# Designing a minibinder for a Nocardioides panacis protein

The target is the N,N-dimethylformamidase beta subunit-like C-terminal domain-containing protein from Nocardioides panacis.

Target sequence: MDYECFPVDAPFRVASPGWWGFAGTGTRRGEELHHLVGVEADRVYPVRGTPRPLQVLAHAPYSCRGVPTSAQAVYYTTPSGAAVLDVGTLRWTCALADRCPVPLTRRTLRFVNRVTATVLRDFALGPAAPRHPARDNVRQFDLPTTNLVPAS

Starting binder sequence: DFIEELIKDDPDLEVKTEKIGNKIRIIVYNKKTKHKVYVDLYASPDGKLDDPNYQKHIITDYEPDDQ

Predicted starting complex, target first:
């Protein structure tokens, strides 16, 4: 993933509710966690160098300075056996600290804390890719290969 | 550190933090398995490294191929 836009204030919208890191959260496809995407947002750029298999966990359409685009959280695995979670939003960190400058719900704070703890504890057991292979789904979202909202 | 709070009840896990150029790396080490988990916090292009509003999360269970 790489930078798409600033400023952003958008919901985090769950796309893969069955992903193992969401266990126990009770999330459903299309659940929106308002304000969690921002103040920058990254996007998946489906180009040659993009890691695969790549599982889109969340896909959030939004408008940035009048331009329609989207934000993602992703999970991918590597041949070495390592796995990567990239949450695609700056507000995940302030949600963990409960110090975001936007009104996150208690549901959102619990969601972020639960997911983060689940992933950290599992990743600490050993290489995650064989235990939790990523399910490549990026083509389902028909994502552009270029930035839609250039900073300049 | 809020990562320490998330895992404080696990006696096998240790946490330390390093600054690496424009990122902060939090290392969660499991003493039993000898496995490392990295939580990498990046500043936005225009953000400050220490401001939680300007850090993004990348969590890896050890050094991926590009590290």
């Amino acid at each position: 993933m790489d930078y798409e836009c600033f400023p952003v204030d958008a919901p985090f919208r769950v796309a893969s509710p069955g992903w193992w890191g969401f266990a126990g959260t009770g999330t459903r496809r299309g659940e929106e966690l308002h304000h969690l995407v921002g103040v920058e947002a990254d996007r998946v750029y489906p180009v040659r160098g993009t890691p695969r298999p790549l599982q889109v966990l969340a896909h959030a359409p939004y408008s940035c300075r009048g331009v329609p685009t989207s934000a993602q959280a992703v999970y991918y695995t590597t041949p070495s056996g390592a796995a990567v979670l990239d949450v695609g939003t700056l507000r995940w960190t302030c949600a963990l600290a409960d110090r975001c400058p936007v009104p996150l719900t208690r549901r959102t704070l619990r969601f972020v804390n639960r997911v983060t703890a689940t992933v950290l504890r599992d990743f600490a057991l050993g290489p995650a890719a064989p235990r939790h292979p990523a399910r490549d789904n990026v083509r389902q979202f028909d994502l552009p290969t270029t930035n839609l909202v250039p900073a300049s | 550190d809020f990562i320490e709070e998330l895992i404080k009840d696990d006696p096998d896990l240790e946490v330390k933090t390093e600054k690496i150029g424009n990122k902060i790396r939090i290392i969660v080490y499991n003493k039993k398995t000898k496995h490392k988990v990295y939580v990498d916090l990046y500043a936005s292009p225009d953000g400050k490294l220490d401001d939680p509003n300007y850090q993004k999360h990348i969590i890896t269970d050890y050094e991926p191929d590009d590290q």

Every structure and every shift in binding described here is predicted, not measured.

## P52A

Does P52A strengthen binding to the target? No, predicted binding gets weaker than in the baseline, the best design so far, which here is the starting binder. The binder's loop residue P52 rests against target T93 and C94, whereas alanine only grazes target R99. Nearby binder residues N53, Q55 and K56 also lose packing, suggesting that the rigid proline ring positions this whole stretch.

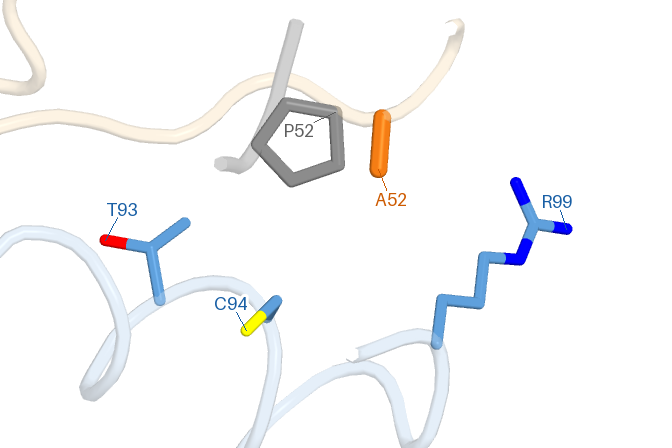
P52A near target T93, C94 and R99, with the old side chain gray, the new one orange and target residues blue. In every panel, a dashed line is a polar contact in that particular model; only those that persist from model to model count as bonds in the text.

## N53A

Is there any binding penalty from N53A? None is predicted, and no bonus either, so the baseline stays. Alanine at this loop position lies against target P101 just as asparagine does, so the amide seems dispensable.

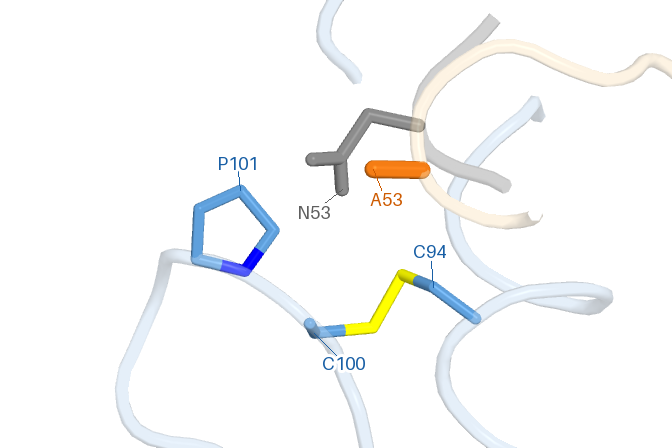
N53A with target C94, C100 and P101.

## V39I

Should V39I go into an affinity-maturation round? No, it is predicted to undermine binding. The binder's V39, in its third strand, hardly reaches target L120, and isoleucine's extra carbon closes the gap. However, binder H35, P52 and N53 lose packing on target P127, T93 and P101, respectively. The added bulk may improve one contact by disturbing the wider fit.

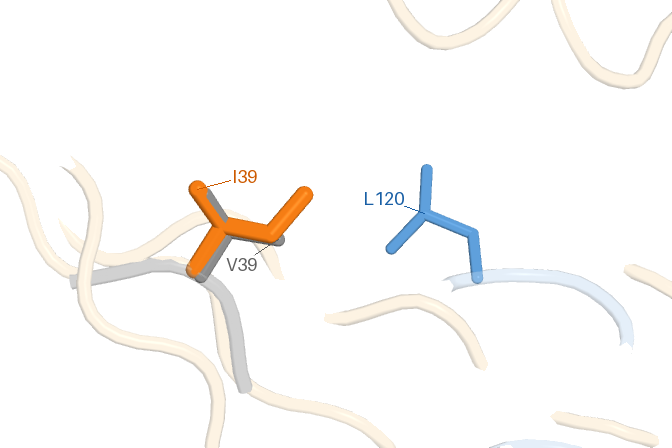
V39I with target L120.

## P52L + I59A

Does P52L + I59A reduce the binder's affinity? Yes, predicted affinity decreases. Binder I59, in the fourth strand, shares a backbone hydrogen bond with target L85 and nestles against L85 and F123. Alanine keeps only glancing contacts, while leucine at 52 finds no stable partner. The binder shifts, and its F2 slides from target T93 and A97 toward N113, T116 and A117. Either change could be responsible.

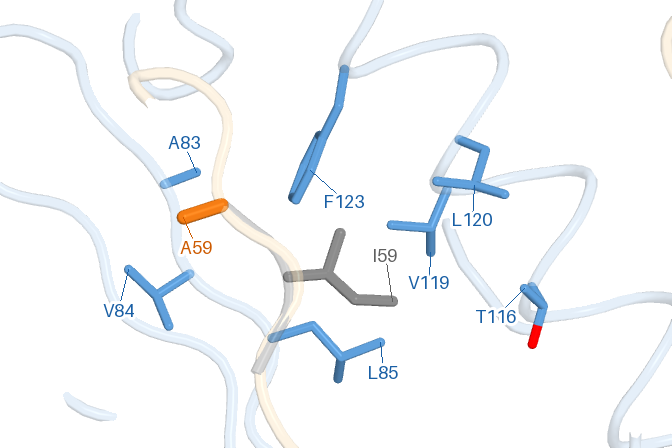
I59A with target A83, V84, L85, T116, V119, L120 and F123.

## H57L

Does H57L strengthen binding? Yes, it is predicted to, and this design becomes the baseline. In the binder's fourth strand, H57 contacts target W92, T93 and L96 and hydrogen-bonds to T93. Leucine gives up that bond and settles against target V87 and W92, a greasy patch that probably suits it better than a polar ring.

Elsewhere, binder P52 gains a backbone hydrogen bond with target C94, and binder I59 reaches target L120. The improvement comes even though binder D46 now sits near the similarly charged target E40.

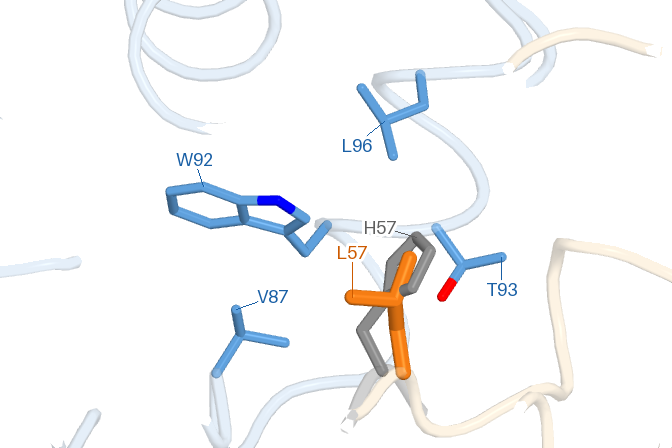
H57L with target V87, W92, T93 and L96.

## L6A

Is there any binding penalty from L6A? Yes, a large one is predicted. L6, on the binder's helix, presses against N113, T116 and A117 on a target helix. Alanine only brushes target A117 and R121, and probably leaves a gap between the two helices.

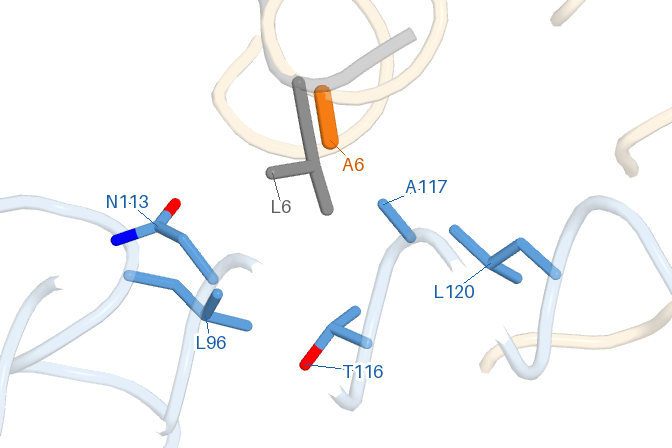
L6A with target L96, N113, T116, A117 and L120.

## D61E

Should D61E go into affinity maturation? It is optional, since predicted binding is about the same, and the baseline keeps aspartate. At this binder loop position, the longer glutamate loses some packing and a hydrogen bond to the backbone of target A128. It keeps the backbone hydrogen bond with target A83 and still contacts F123, P127 and A128, which appears to be enough.

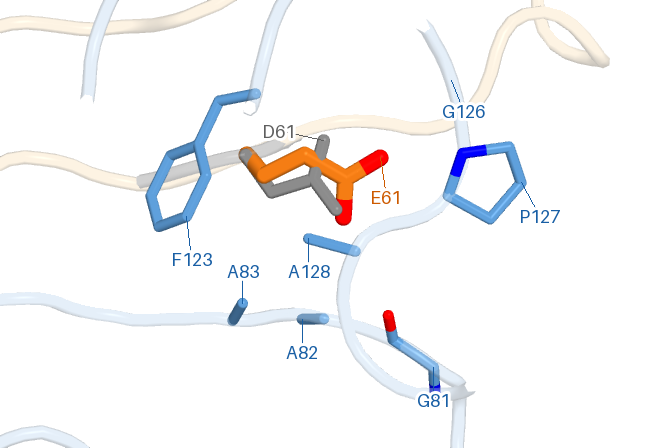
D61E with target G81, A82, A83, F123, G126, P127 and A128.

## I3E + L6Y

Does I3E + L6Y reduce affinity? Yes, predicted affinity falls sharply. In the binder's helix, glutamate at 3 loses isoleucine's hydrophobic contact with target L120. Tyrosine at 6 touches more than leucine does, adding target L96 and L120 and a hydrogen bond to N113, while binder F2 loses target A97. Extra contacts do not guarantee a better design: the ring may be too bulky, the new charge poorly placed, or both.

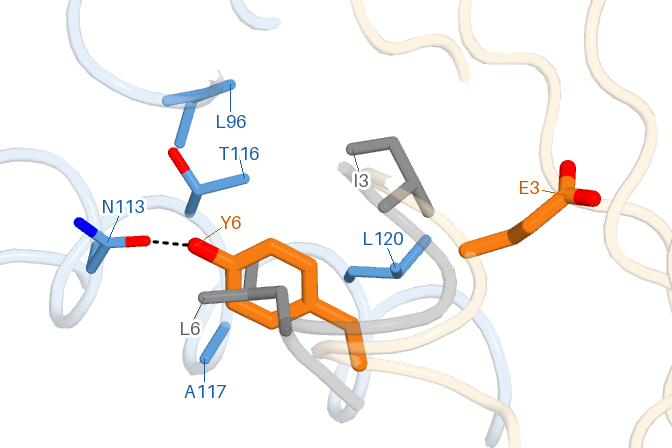
L6Y and I3E with target L96, N113, T116, A117 and L120.

## L13N + P52W

Does L13N + P52W strengthen binding? No, predicted binding gets much weaker. Binder residue 13, in the first strand, only skims target A124 as either leucine or asparagine. Tryptophan at 52 still contacts target T93 and C94 but loses A97 and the backbone hydrogen bond with C94. Binder N30 and N53 also lose hydrogen bonds to the backbone of target A124 and R99, respectively. A distorted loop is plausible, though L13N may contribute too.

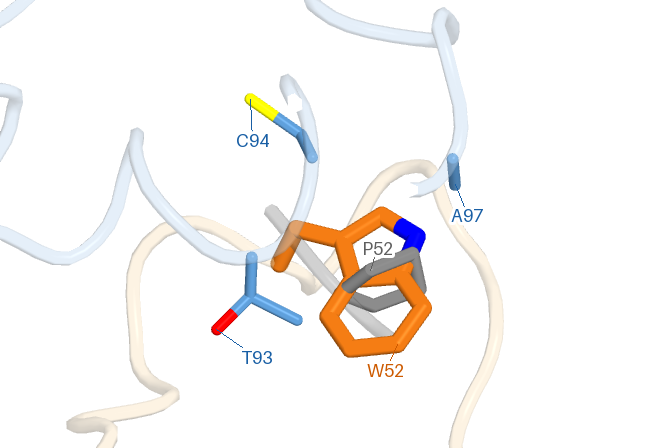
P52W with target T93, C94 and A97.

## F2I + P45A

Is there any binding penalty from F2I + P45A? None is predicted, nor any gain, and neither change is kept. At the start of the binder's helix, isoleucine loses phenylalanine's contact with target T93 but still covers L96 and A97, so a smaller hydrophobic side chain seems adequate. Binder loop residue 45 scarcely meets target E40 in either form.

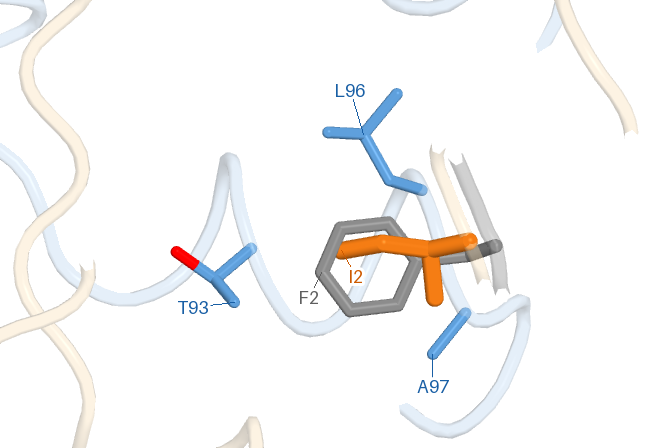
F2I with target T93, L96 and A97.

## L6H + S44N

Should L6H + S44N go into affinity maturation? No, the pair is predicted to undermine binding severely. Of leucine's target partners at binder position 6, histidine retains only A117. In a binder loop, S44 rests on target L90, whereas asparagine only grazes L90 and E40. Binder N30 and T33 also lose contacts with target A124. Given L6A, position 6 is the likelier cause, but this design cannot separate the two.

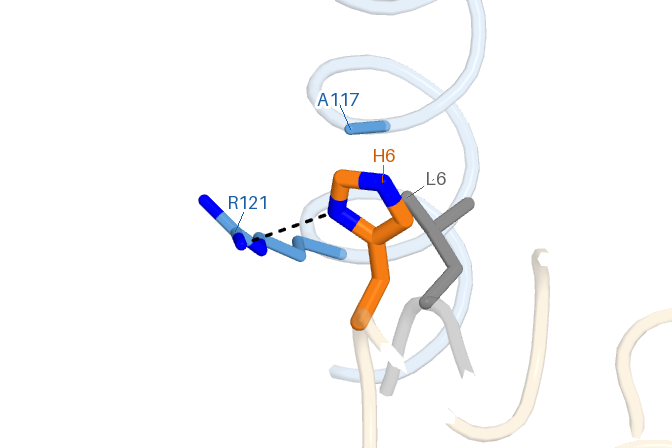
L6H with target A117 and R121, with the old binder overlaid on the new pose.

## L6S

Does L6S reduce affinity? Yes, predicted affinity drops steeply. Small, polar serine makes only faint contact with target N113, A117 and R121. Together with the other designs at binder position 6, this suggests that the site wants leucine's combination of size, shape and hydrophobicity.

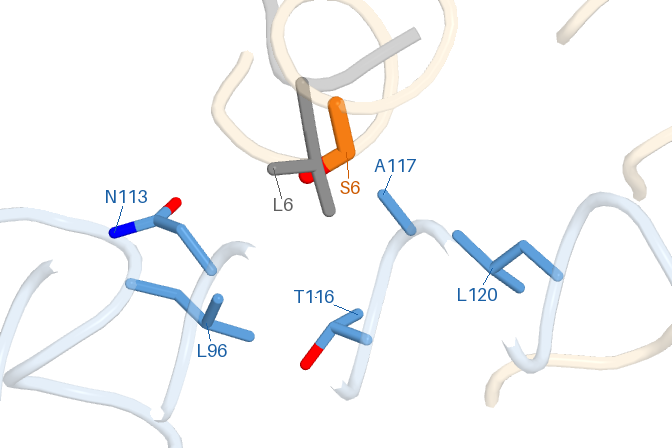
L6S with target L96, N113, T116, A117 and L120.

## S44N + K56E

Does S44N + K56E strengthen binding? No, it is expected to weaken it. K56, in the binder's fourth strand, forms a salt bridge with target D42 and lies against target L90. Glutamate instead puts a negative charge near target D42 and D86. Repulsion is a reasonable explanation, although asparagine at binder position 44 also loosens its contact with L90.

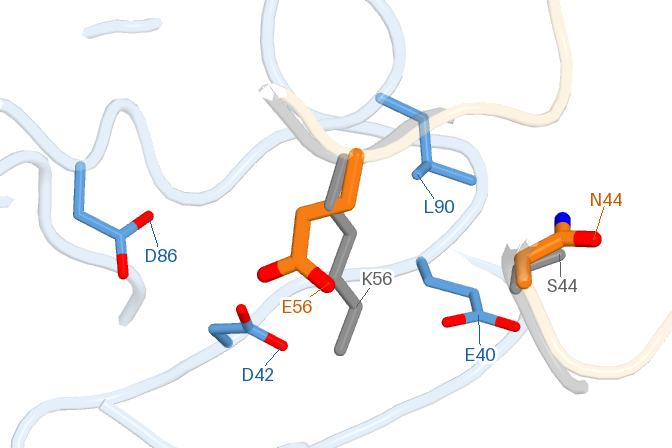
K56E and S44N with target E40, D42, D86 and L90.

## N53G

Is there any binding penalty from N53G? None is predicted, and no bonus either, so the baseline is unchanged. Glycine gives up binder N53's hydrogen bond to the backbone of target R99 and its packing on P101, while neighboring P52 gains contact with R99. As with N53A, the side chain seems to matter little.

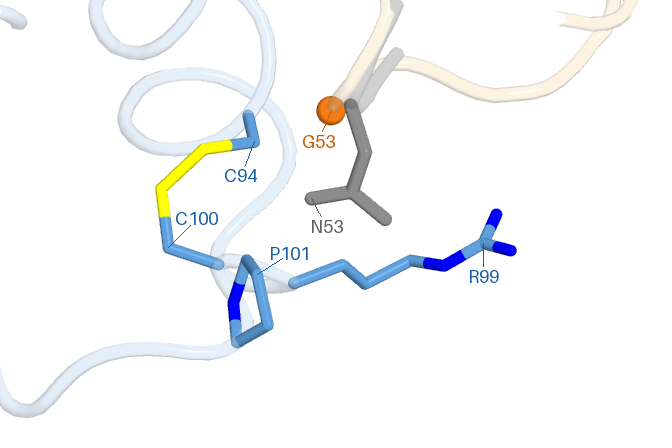
N53G with target C94, R99, C100 and P101.

## K56H + T60S

Should K56H + T60S go into affinity maturation? Yes, the pair is predicted to boost binding, and both changes join H57L in the baseline. Histidine at binder position 56 trades the salt bridge with target D42 for a hydrogen bond to E40, while still resting on L90. Further along the strand, serine at 60 loses threonine's packing on target V84.

Histidine may suit this acidic patch by donating a hydrogen bond without bringing a negative charge. The contacts do not clearly explain the gain, though, and neither change is tested alone.

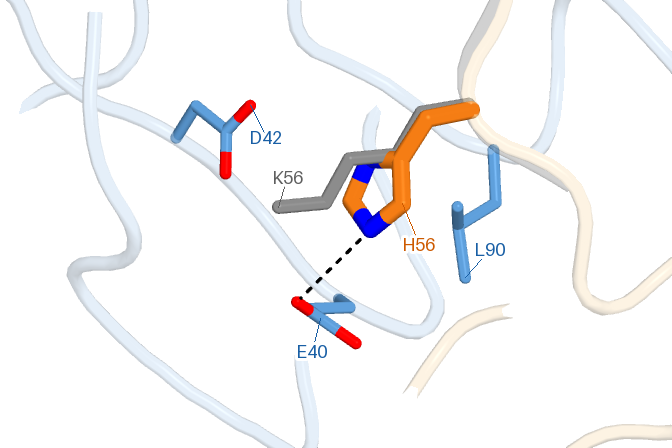
K56H with target E40, D42 and L90.

## S44N + P52A

Does S44N + P52A reduce affinity? Yes, a large decrease is predicted. Binder residue 44 is marginal to target E40 and L90 before and after. Alanine at 52, however, loses proline's packing on target T93, C94 and A97 and its backbone hydrogen bond with C94. Since P52A alone also fares worse, it probably accounts for at least part of the loss.

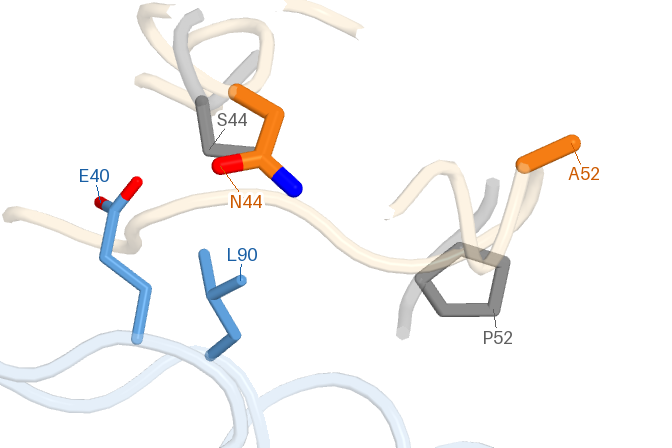
P52A and S44N with target E40 and L90, with the old binder overlaid on the new pose.

## V37M + D61V

Does V37M + D61V strengthen binding? No, predicted binding is far weaker. In the binder's third strand, methionine keeps valine's contacts with target F123 and A124 and adds L120. Valine at 61 loses aspartate's hydrogen bonds to target A83 and A128 and ends up against L90, while binder N30 and T33 lose contacts with target A124. This looks like a rearranged interface, which could stem from either the added bulk or the missing polar group.

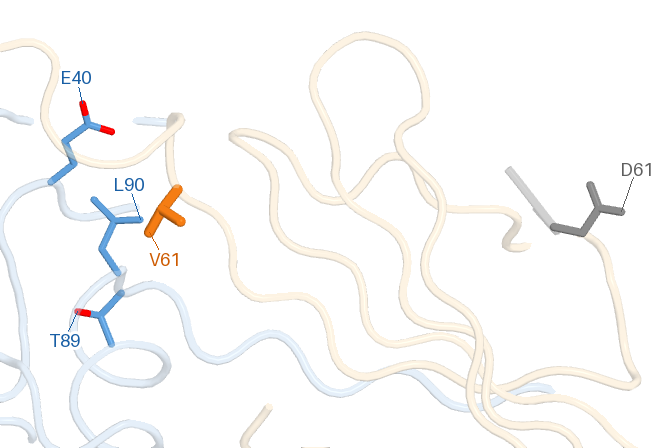
D61V with target E40, T89 and L90, with the old binder overlaid on the new pose.

## N53A + P64L

Is there any binding penalty from N53A + P64L? None; a bonus is predicted, and both changes enter the baseline. Alanine at binder position 53 keeps target P101 and adds C94. In the binder's tail, P64 has no lasting target contact, whereas leucine reaches the hydrophobic target V84. Binder I7 and I59 lose contacts with target L120 and V119, respectively. Because N53A alone makes little difference, P64L is the likelier source of the gain, but that comparison uses an earlier baseline.

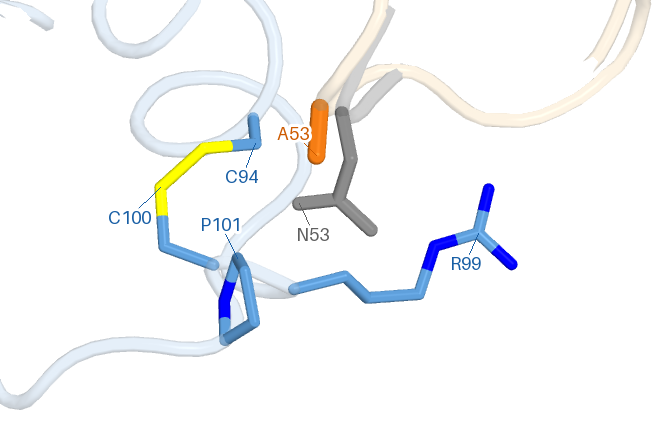
N53A with target C94, R99, C100 and P101.

## The final design and what the target favors

The best design carries N53A + K56H + H57L + T60S + P64L. It is predicted to bind far better than the starting binder, and its modelled interface is a confident one.

Final binder sequence: DFIEELIKDDPDLEVKTEKIGNKIRIIVYNKKTKHKVYVDLYASPDGKLDDPAYQHLIISDYELDDQ

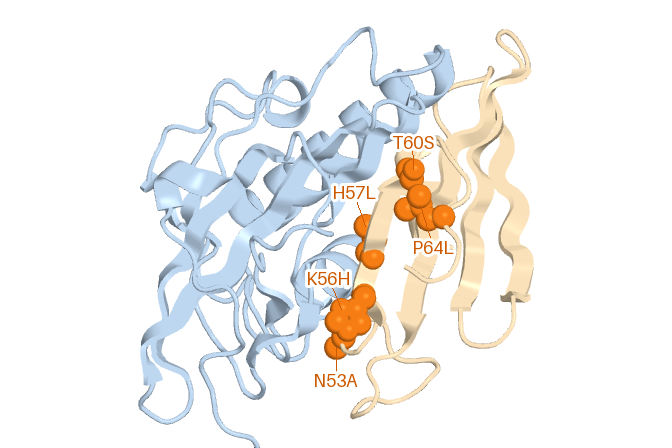
The final complex, with the target pale blue, the binder pale orange and side chains that differ from the start as orange spheres.

The predictions favor a binder helix that presents hydrophobic side chains to the target's helices. L6, against target N113, T116 and A117, looks especially important, since every design with a small, polar or aromatic replacement does far worse. Binder I3 covers target L120, and position 2 appears to accept phenylalanine or isoleucine against target L96 and A97.

Along the binder's fourth strand, they favor leucine at 57 against target V87 and W92, the only improvement traced to a single change. I59 pairs with the backbone of target L85 and packs against L120 and F123. Position 61 does well with aspartate or glutamate, both of which keep a backbone hydrogen bond to target A83. Histidine at 56, serine at 60 and leucine at 64 also belong to the favored design, though each arrives with a partner change.

In the loop facing target T93 and C94, the predictions favor proline at binder position 52, while 53 tolerates asparagine, alanine or glycine. Binder N30, T33, H35 and V37 hold the region around target A124, and several much poorer designs lose contacts there. The predictions argue against replacing L6 or P52 and against enlarging binder V39. More tentatively, they disfavor shrinking I59, putting valine at 61, or placing a negative charge at 56 beside the target's acidic patch.